# Shaping a minibinder against an REase AHJR-like domain

A tryptophan lay beside a phenylalanine on a strand of the target, an REase AHJR-like domain-containing protein from Candidatus Marsarchaeota. This aromatic surface formed part of the site for a 63-residue minibinder.

Target sequence: MKYEGGLFLGLEVVAPSEEGREIAKAAMLHYLSQGYWVFPVTTAAPAGGAPDLIAVRGDPVAVEIESSNEVETHPEQVAANMVKPSTKRFKEVHVWTSHEKLERVRQILESLDAQEKSKVRLFSPSSAPPPEPIPLKKVLLKFGHKVYAVPSEEVTPEVYEMRSRAKVVKEDGKLVLRCDGREVRLTILSEGE

Starting binder: MKFELTAFVRTGKKRKRYTKTIDGDDIIDALLEMIEFIRKKYKNNVDDLVIYSDENDLFLRPV

The two are predicted to dock like this:
């Protein structure tokens, strides 16, 4: 399933667990508050793997989201993610995990050689600096080849769920989603091709 | 390998769409090259940026 638009849309592909999604949201807010462009990577993983997020302010940063369960049950995969072939083009690798698993992830990091370790930084939602407030004014939604900007507060979980199955029309200057007898009307702030 | 990526860029009321065929070892290499292309043209003066392909969407939140 492909997700279109929105800061937090597509995180289900990046972080399938609820905890993972919350960690990913905290990471995205952190980078956005620090002036980064942030991309959730929703593509099918290439042979060399893909980071969960890419954050760019200068040189790009690879961001890996590791839930508590992943750290407990697949520590070798956590280590592998720190040194994926696809991350060779990144100056830094940032690993985000729960506060409770930070020490365990630090132990995993110590298993890497010195050069690999020097690229890795560890974060958790509770250990990162508080983000500056982000004015989340709008979300971009793509339907076919058109991109619509709508107010961020109107993109609810219901709207997100409906996107892949809804019939989408413009009525009276609104973007109208219809699915299963339900109808949601979204404000169009702007649109493009 | 060749990847076709499209970037939608908005600065204020101005909108531009760039479609490029990029050689890379994988789609991540191609994405990074597309990002660098946009940053060279616009620096940080971007209000909306979405980068996508026919088969995969990669998104940047608008400011």

All structures and binding effects described here were computed, and none was measured.

In the starting model, the binder's helix laid Ile28, Leu32 and Ile35 across a largely nonpolar surface made of the target's Phe39, Ala50, Ile54, Val56, Pro60 and Phe90. Binder Asp29 formed a salt bridge with target Arg89, and binder Arg39 rested against target Trp37. From the binder's strands, Leu49 met the target's Trp37 and Phe39, and Leu60 met the same phenylalanine. Each trial was made on the best design so far, called the incumbent, and compared with it.

## Trial 1: Asn56 to Tyr and Pro62 to Met

The predicted outcome of swapping Asn56 to Tyr and Pro62 to Met was a gain over the starting design. Both positions lay in binder loops. Asn56 had only grazed target Thr43, whereas Tyr56 made a backbone hydrogen bond with it. Pro62 had brushed target Leu140, whereas Met62 settled against the target's Trp37 and Phe39.

A flexible, sulfur-containing side chain generally suits aromatic rings, but neither swap was tested alone. The pose also shifted, and binder Asp26 gained a salt bridge with target Arg89. Both swaps were carried forward.

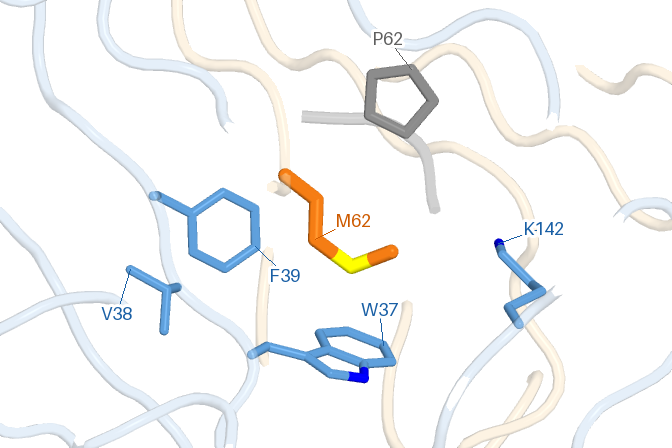
Pro62 to Met is shown near target Trp37, Val38, Phe39 and Lys142, with the old side chain gray, the new one orange and target residues blue. The close-ups each come from a single predicted structure, whose polar contacts are dashed; the text follows the consensus of the predictions, so the two can differ.

## Trial 2: Leu32 to Gln and Leu58 to Ser

When introduced together, Leu32 to Gln and Leu58 to Ser impaired predicted binding. From the binder's helix, Leu32 had fitted against the target's Ile54, Pro60 and Phe90, of which glutamine retained only Phe90. On the binder's fourth strand, Ser58 kept the contact with target Thr43 and added a hydrogen bond to it.

The pose shifted, parting binder Asp26 from target Arg89 and binder Ile38 from target Trp37. A polar amide probably suited the nonpolar patch poorly, although the serine may have shared the blame. The incumbent stayed.

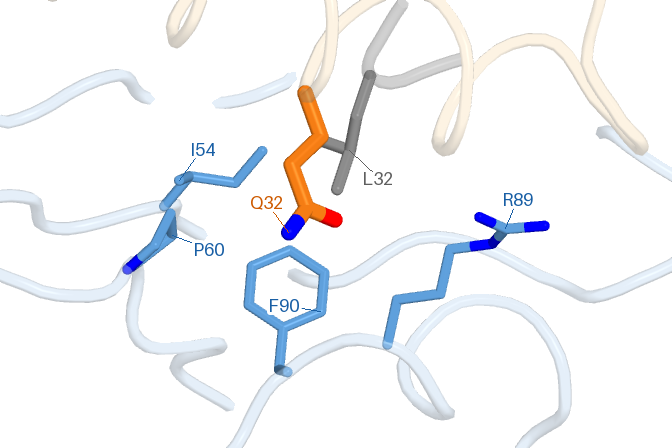
Leu32 to Gln is shown with target Ile54, Pro60, Arg89 and Phe90.

## Trial 3: Leu32 to Met

With Leu32 to Met introduced, the modelled affinity fell. Methionine reached the same target residues as leucine, Ile54, Pro60 and Phe90, and binder Val63 gained a contact with target Leu7, so the contacts did not explain the loss. Perhaps the branched leucine fitted more closely, or gave up less freedom on binding. The swap was dropped.

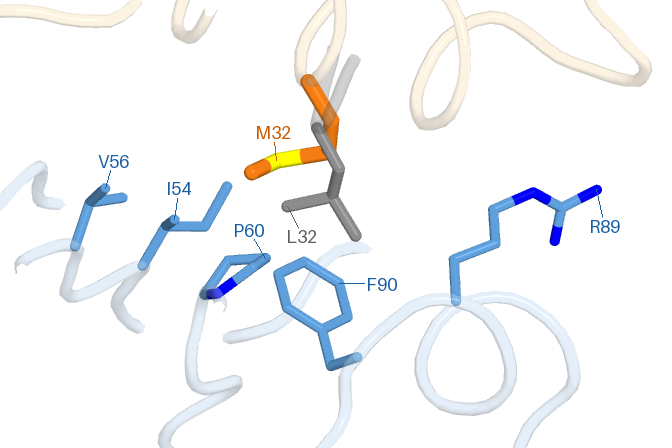
Leu32 to Met is shown among target Ile54, Val56, Pro60, Arg89 and Phe90.

## Trial 4: Arg39 to Phe

Arg39 to Phe rendered the binder less potent in the prediction. The helix arginine had stretched along the target's Trp37, Val56 and Arg57 and hydrogen-bonded to the backbone of Arg57. In a shifted pose, phenylalanine met only Trp37, while binder Arg61 picked up target Leu9. A rigid ring has neither arginine's reach nor its hydrogen-bond donors, which may have contributed to the loss. Arginine was retained.

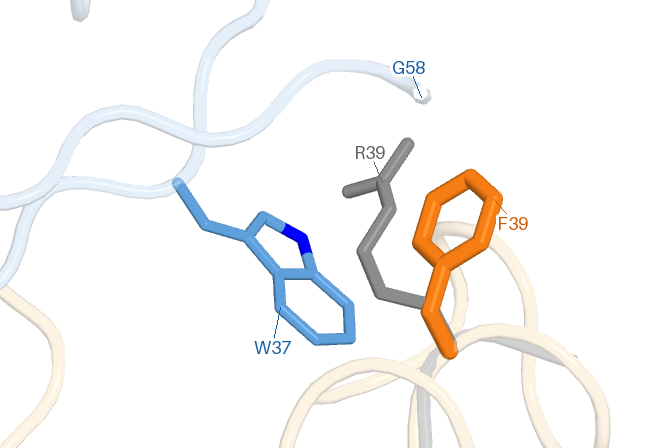
Arg39 to Phe is shown beside target Trp37 and Gly58.

## Trial 5: Leu32 to Met and Arg39 to Gln

Against the incumbent, the computed outcome for Leu32 to Met with Arg39 to Gln was a large loss. Met32 again preserved leucine's contacts. The shorter Gln39 kept target Trp37 but lost Val56, Arg57 and the backbone hydrogen bond.

The pose moved, bringing binder Arg61 close to the like charge of target Lys138. Methionine alone had cost less, so glutamine appeared to add a penalty in this setting, possibly in part through that repulsion. Neither swap was kept.

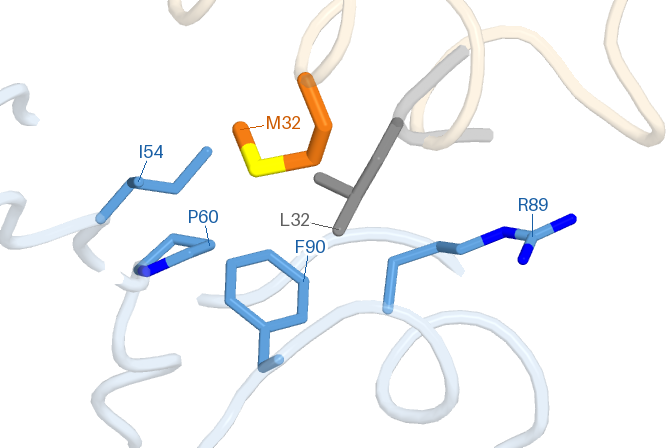
Leu32 to Met is shown with target Ile54, Pro60, Arg89 and Phe90.

## Trial 6: Leu31 to Lys and Leu32 to Ile

When placed in the binder's helix, Leu31 to Lys and Leu32 to Ile severely impaired predicted binding. Position 31 exchanged a faint contact with target Ile54 for faint contacts with target Thr42 and Thr43. Ile32 met the target's Pro60, Arg89 and Phe90 but missed Ile54, and the binder adopted a different pose.

A charge near a nonpolar surface could have been responsible, as could isoleucine's branching next to the backbone. The incumbent was unchanged.

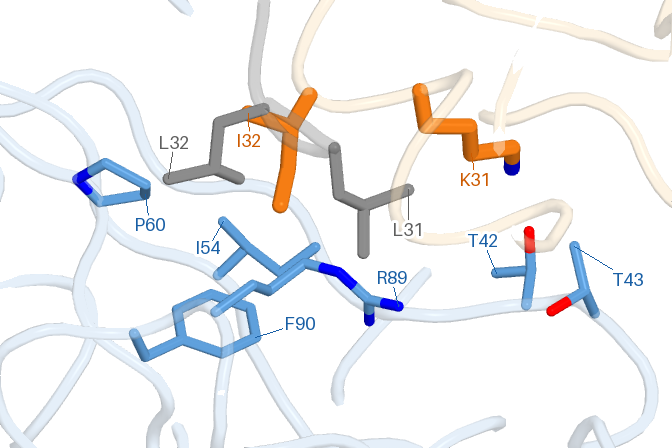
Leu31 to Lys and Leu32 to Ile are shown with target Thr42, Thr43, Ile54, Pro60, Arg89 and Phe90.

## Trial 7: Leu49 to Arg

With Leu49 to Arg introduced, the expected affinity fell sharply. Leucine, on the binder's third strand, had rested against the target's Trp37 and Phe39. The variant could not be placed reliably on the target, so its contacts were unknown. The likely difficulty was burying a charged group where a compact hydrocarbon had covered the rings. Leucine stayed.

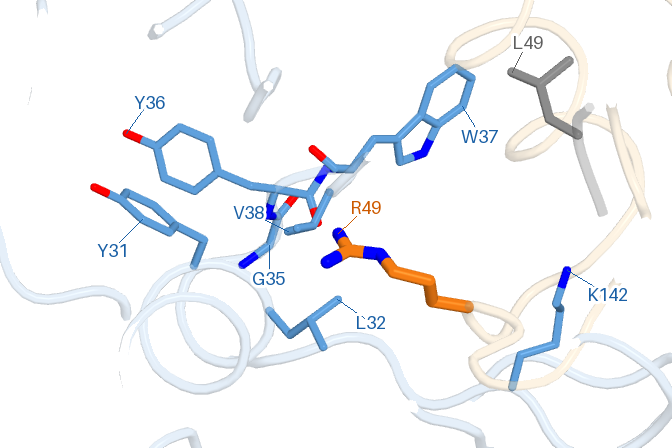
Leu49 to Arg is overlaid on the earlier pose, near target Tyr31, Tyr36, Trp37, Val38 and Lys142.

## Trial 8: Lys43 to Leu and Tyr56 to Phe

Lys43 to Leu and Tyr56 to Phe left the binder's predicted potency about where it was. Both were loop swaps, and the pose shifted. Lys43 had skimmed target Trp37, while leucine found no lasting partner. Phe56 lost the backbone hydrogen bond to target Thr43 and kept only a light contact. Neither that bond nor the tyrosine hydroxyl seemed essential, though opposing effects could have cancelled. The pair was not adopted.

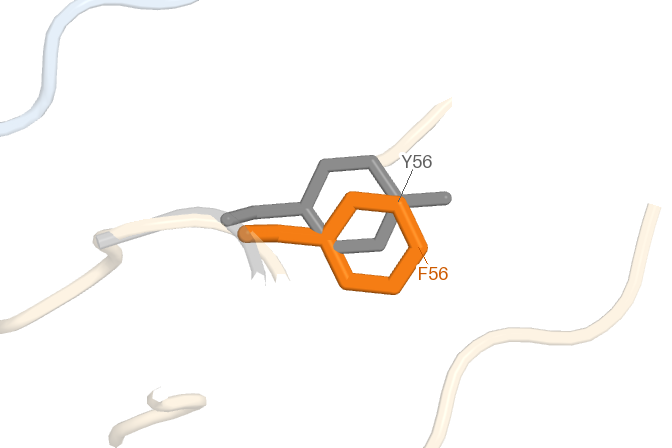
Tyr56 to Phe is shown with no target residue close enough to be drawn.

## Trial 9: Leu32 to Phe

The modelled outcome for Leu32 to Phe, relative to the incumbent, was a large loss. No dependable binding arrangement emerged. Phenylalanine preserved the nonpolar character of this helix position, but its broad ring may have been too large for the space beside the target's Ile54, Pro60 and Phe90. Together with the methionine result, this suggested that shape mattered as well as hydrophobicity. The swap was discarded.

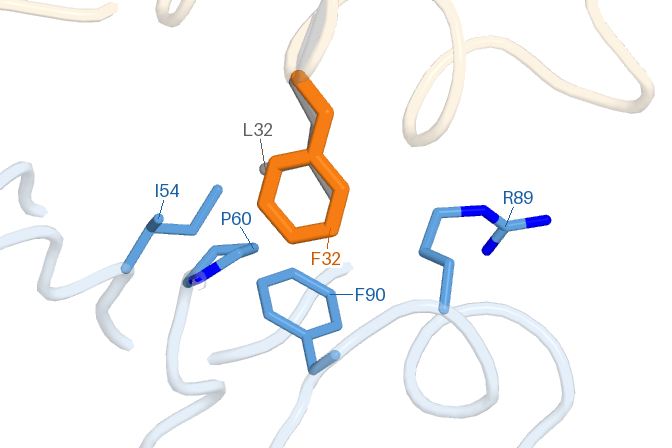
Leu32 to Phe is overlaid on the earlier pose, with target Ile54, Pro60, Arg89 and Phe90.

## Trial 10: Leu32 to Ile and Leu60 to Lys

When combined, Leu32 to Ile and Leu60 to Lys greatly weakened computed binding. Ile32 touched the target's Arg89 and Phe90 but lost Ile54 and Pro60. On the binder's fourth strand, Leu60 had lain against target Phe39 and Val41, whereas lysine only brushed Phe39 and Pro40.

As the pose shifted, binder Phe59 gained target Leu9, but binder Val63 lost its backbone pairing with target Val38 and its contact with Pro40. Either swap could have disturbed the nonpolar interface, and both were dropped.

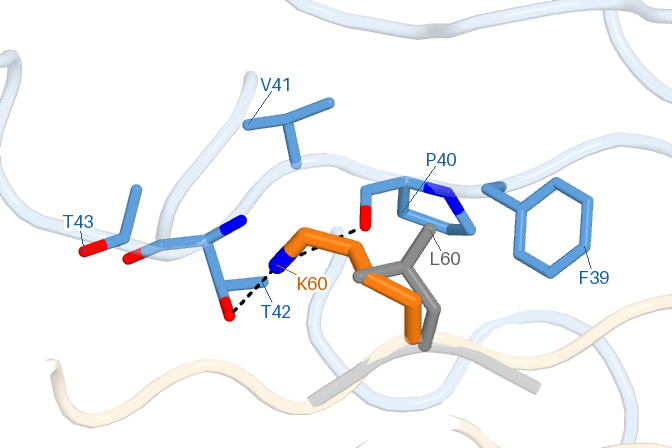
Leu60 to Lys is shown alongside target Phe39, Pro40, Val41, Thr42 and Thr43.

## Trial 11: Ile28 to Arg

With Ile28 to Arg introduced, predicted affinity dropped steeply. Near the start of the binder's helix, isoleucine had nestled against the target's Ala50 and Phe90. The arginine variant gave no trustworthy pose to inspect, but a long, charged side chain probably fitted that nonpolar spot badly, particularly with target Arg89 nearby. The incumbent stood.

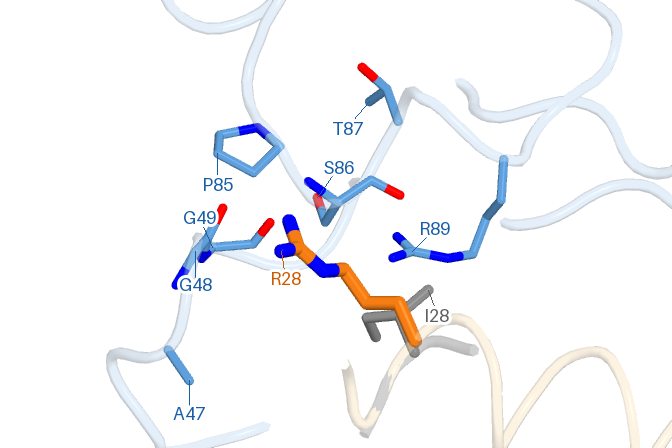
Ile28 to Arg is overlaid on the earlier pose, near target Ala47, Gly48, Gly49, Pro85, Ser86, Thr87 and Arg89.

## Trial 12: Phe59 to Met and Arg61 to Lys

Phe59 to Met and Arg61 to Lys rendered the binder neither more nor less potent in the model. On its fourth strand, Phe59 had paired backbone to backbone with target Thr42, whereas methionine merely grazed Pro40 and Thr42. Arg61 had lightly touched target Val38, Phe39 and Pro40, whereas lysine sat near the like charge of target Lys142.

Binder Asp26 also lost its salt bridge with target Arg89. These seemingly unfavorable changes did not account for the even result. Neither swap was carried forward.

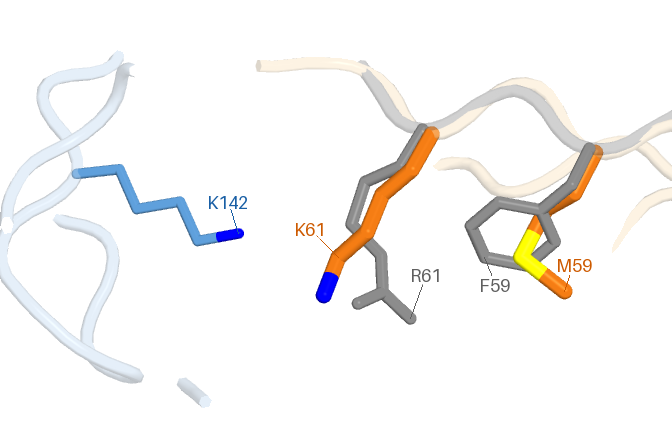
Phe59 to Met and Arg61 to Lys are shown with target Lys142.

## Trial 13: Arg39 to Gln and Leu49 to Phe

Compared with the incumbent, the predicted outcome for Arg39 to Gln with Leu49 to Phe was a wash. Gln39 again kept only target Trp37, while Phe49 preserved leucine's contacts with the target's Trp37 and Phe39. The pose shifted, and binder Ile38 lost touch with the tryptophan.

Glutamine had accompanied a large loss in trial 5, so its cost seemed to depend on its partner swap. The larger ring at position 49 may have compensated, but it was never tested alone. The incumbent remained.

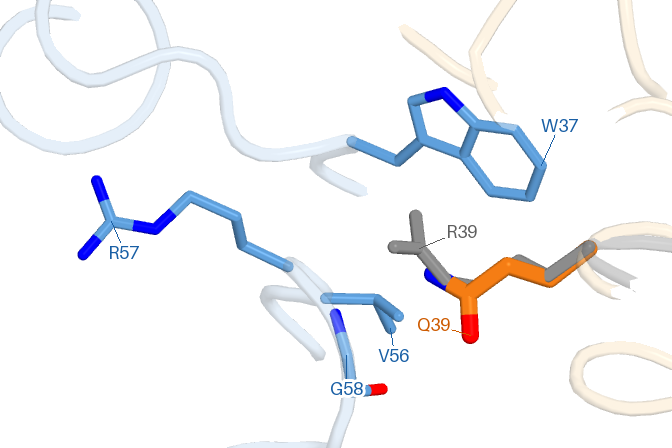
Arg39 to Gln is shown with target Trp37, Val56, Arg57 and Gly58.

## Trial 14: Phe59 to Arg

When introduced into this binder, Phe59 to Arg improved predicted binding. The backbone hydrogen bond with target Thr42 gave way to glancing contacts with the target's Thr42, Gly192 and Glu193. In the shifted pose, binder Arg10 met target Leu189, and binder Asp47 and Asp48 formed salt bridges with target Lys137 and Lys138, respectively.

Attraction to the acidic Glu193 may have helped, but arginine's own contacts were so light that the benefit could have come largely from repositioning. This variant became the incumbent.

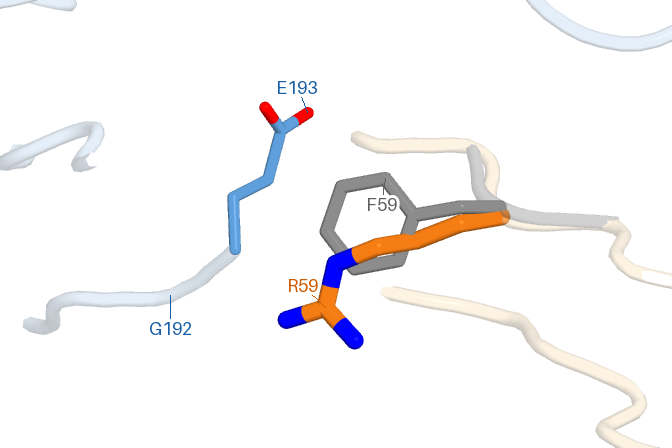
Phe59 to Arg is shown near target Gly192 and Glu193.

## Trial 15: Ile35 to Val

With Ile35 to Val introduced, the computed affinity fell. From the middle of the binder's helix, both side chains reached the target's Trp37, Phe39 and Val56, so no lost partner explained the result. Valine is one carbon smaller and presumably filled the space less completely. Isoleucine was kept.

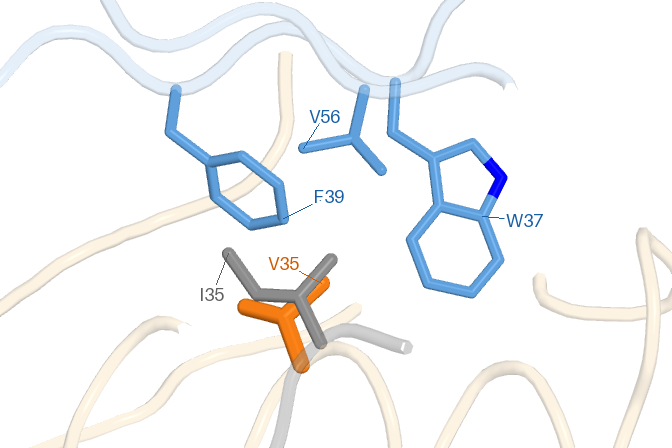
Ile35 to Val is shown among target Trp37, Phe39 and Val56.

## Trial 16: Ile38 to Leu and Arg59 to Ile

Ile38 to Leu and Arg59 to Ile rendered the binder far less potent in the prediction. On the helix, Leu38 maintained the contact with target Trp37. Ile59 made a backbone hydrogen bond to target Thr42 but no longer reached Gly192 or Glu193.

The pose shifted, and the binder lost the contact of Arg10 with target Leu189, the salt bridge of Asp47 with target Lys137, and the hydrogen bond of Asp48 to target Ser190. Removing arginine plausibly undid the gains of trial 14, although Leu38 could also have contributed. Both swaps were discarded.

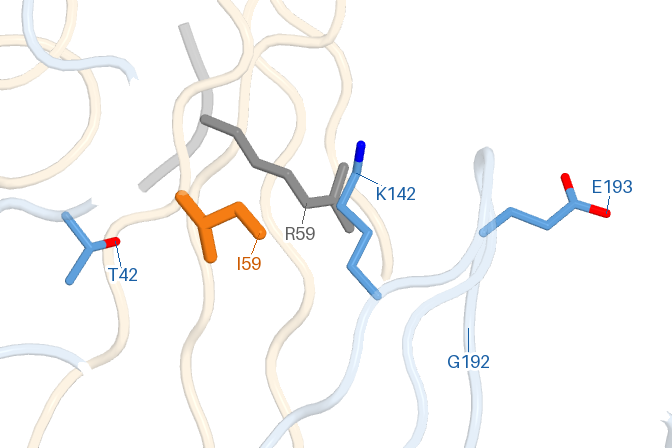
Arg59 to Ile is shown with target Thr42, Lys142, Gly192 and Glu193.

## Trial 17: Asp25 to Glu and Leu60 to Ala

The modelled outcome for Asp25 to Glu with Leu60 to Ala was a gain over the incumbent. Binder loop position 25 had no persistent target contact before or after. On the fourth strand, alanine still met target Phe39, as leucine had.

Binder Leu31 now rested against target Ile54, and binder Tyr56 and Arg59 gained backbone hydrogen bonds with target Thr43 and Thr42, respectively. Binder Asp48 lost its bond to target Ser190. A smaller side chain may have let the strand seat more closely, though the swaps were not separated. Both were kept.

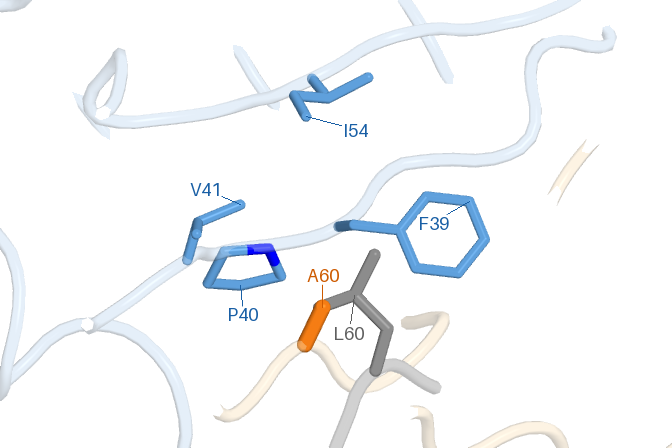
Leu60 to Ala is shown beside target Phe39, Pro40, Val41 and Ile54.

## The resulting design

The best design came from trial 17 and carried Asp25 to Glu, Asn56 to Tyr, Phe59 to Arg, Leu60 to Ala and Pro62 to Met. It was predicted to bind far better than the starting design, and its interface was modelled with confidence.

Final binder: MKFELTAFVRTGKKRKRYTKTIDGEDIIDALLEMIEFIRKKYKNNVDDLVIYSDEYDLRARMV

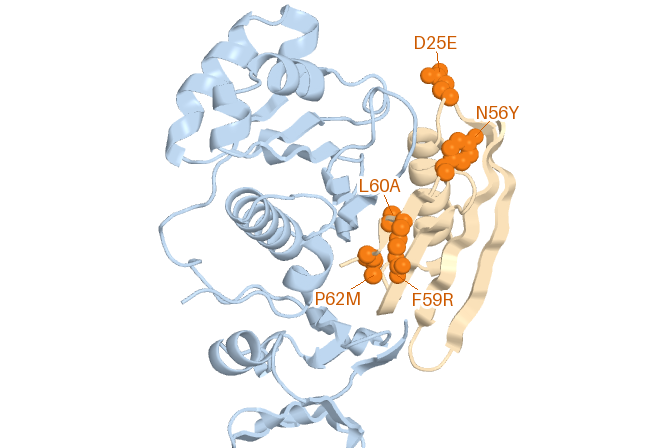
The whole final complex is shown with the target pale blue, the binder pale orange and the side chains that differ from the start as orange spheres.

## What this target wants

The predictions favored a binder helix with closely fitted aliphatic side chains: Ile28 against target Ala50 and Phe90, Leu32 against target Ile54, Pro60 and Phe90, and Ile35 against target Phe39. Every variant that replaced Leu32 fared worse. Beside this core, the binder's acidic Asp29 and Glu33 paired with target Arg89.

Around target Trp37, the models favored nonpolar cover from binder Leu49 and Met62, with Arg39 reaching on to the target backbone, although glutamine there was tolerated alongside Phe49. Along the fourth strand and its flanking loops, they favored arginine at 59 and accommodated a small alanine at 60. Binder Tyr56, Arg59 and Val63 tied this segment to the target through backbone hydrogen bonds.

The predictions argued against arginine at binder positions 28 and 49, phenylalanine at 32 or 39, and the smaller valine at 35. Lysine at 31 or 60 also looked unpromising, though each was tried only together with a swap of Leu32.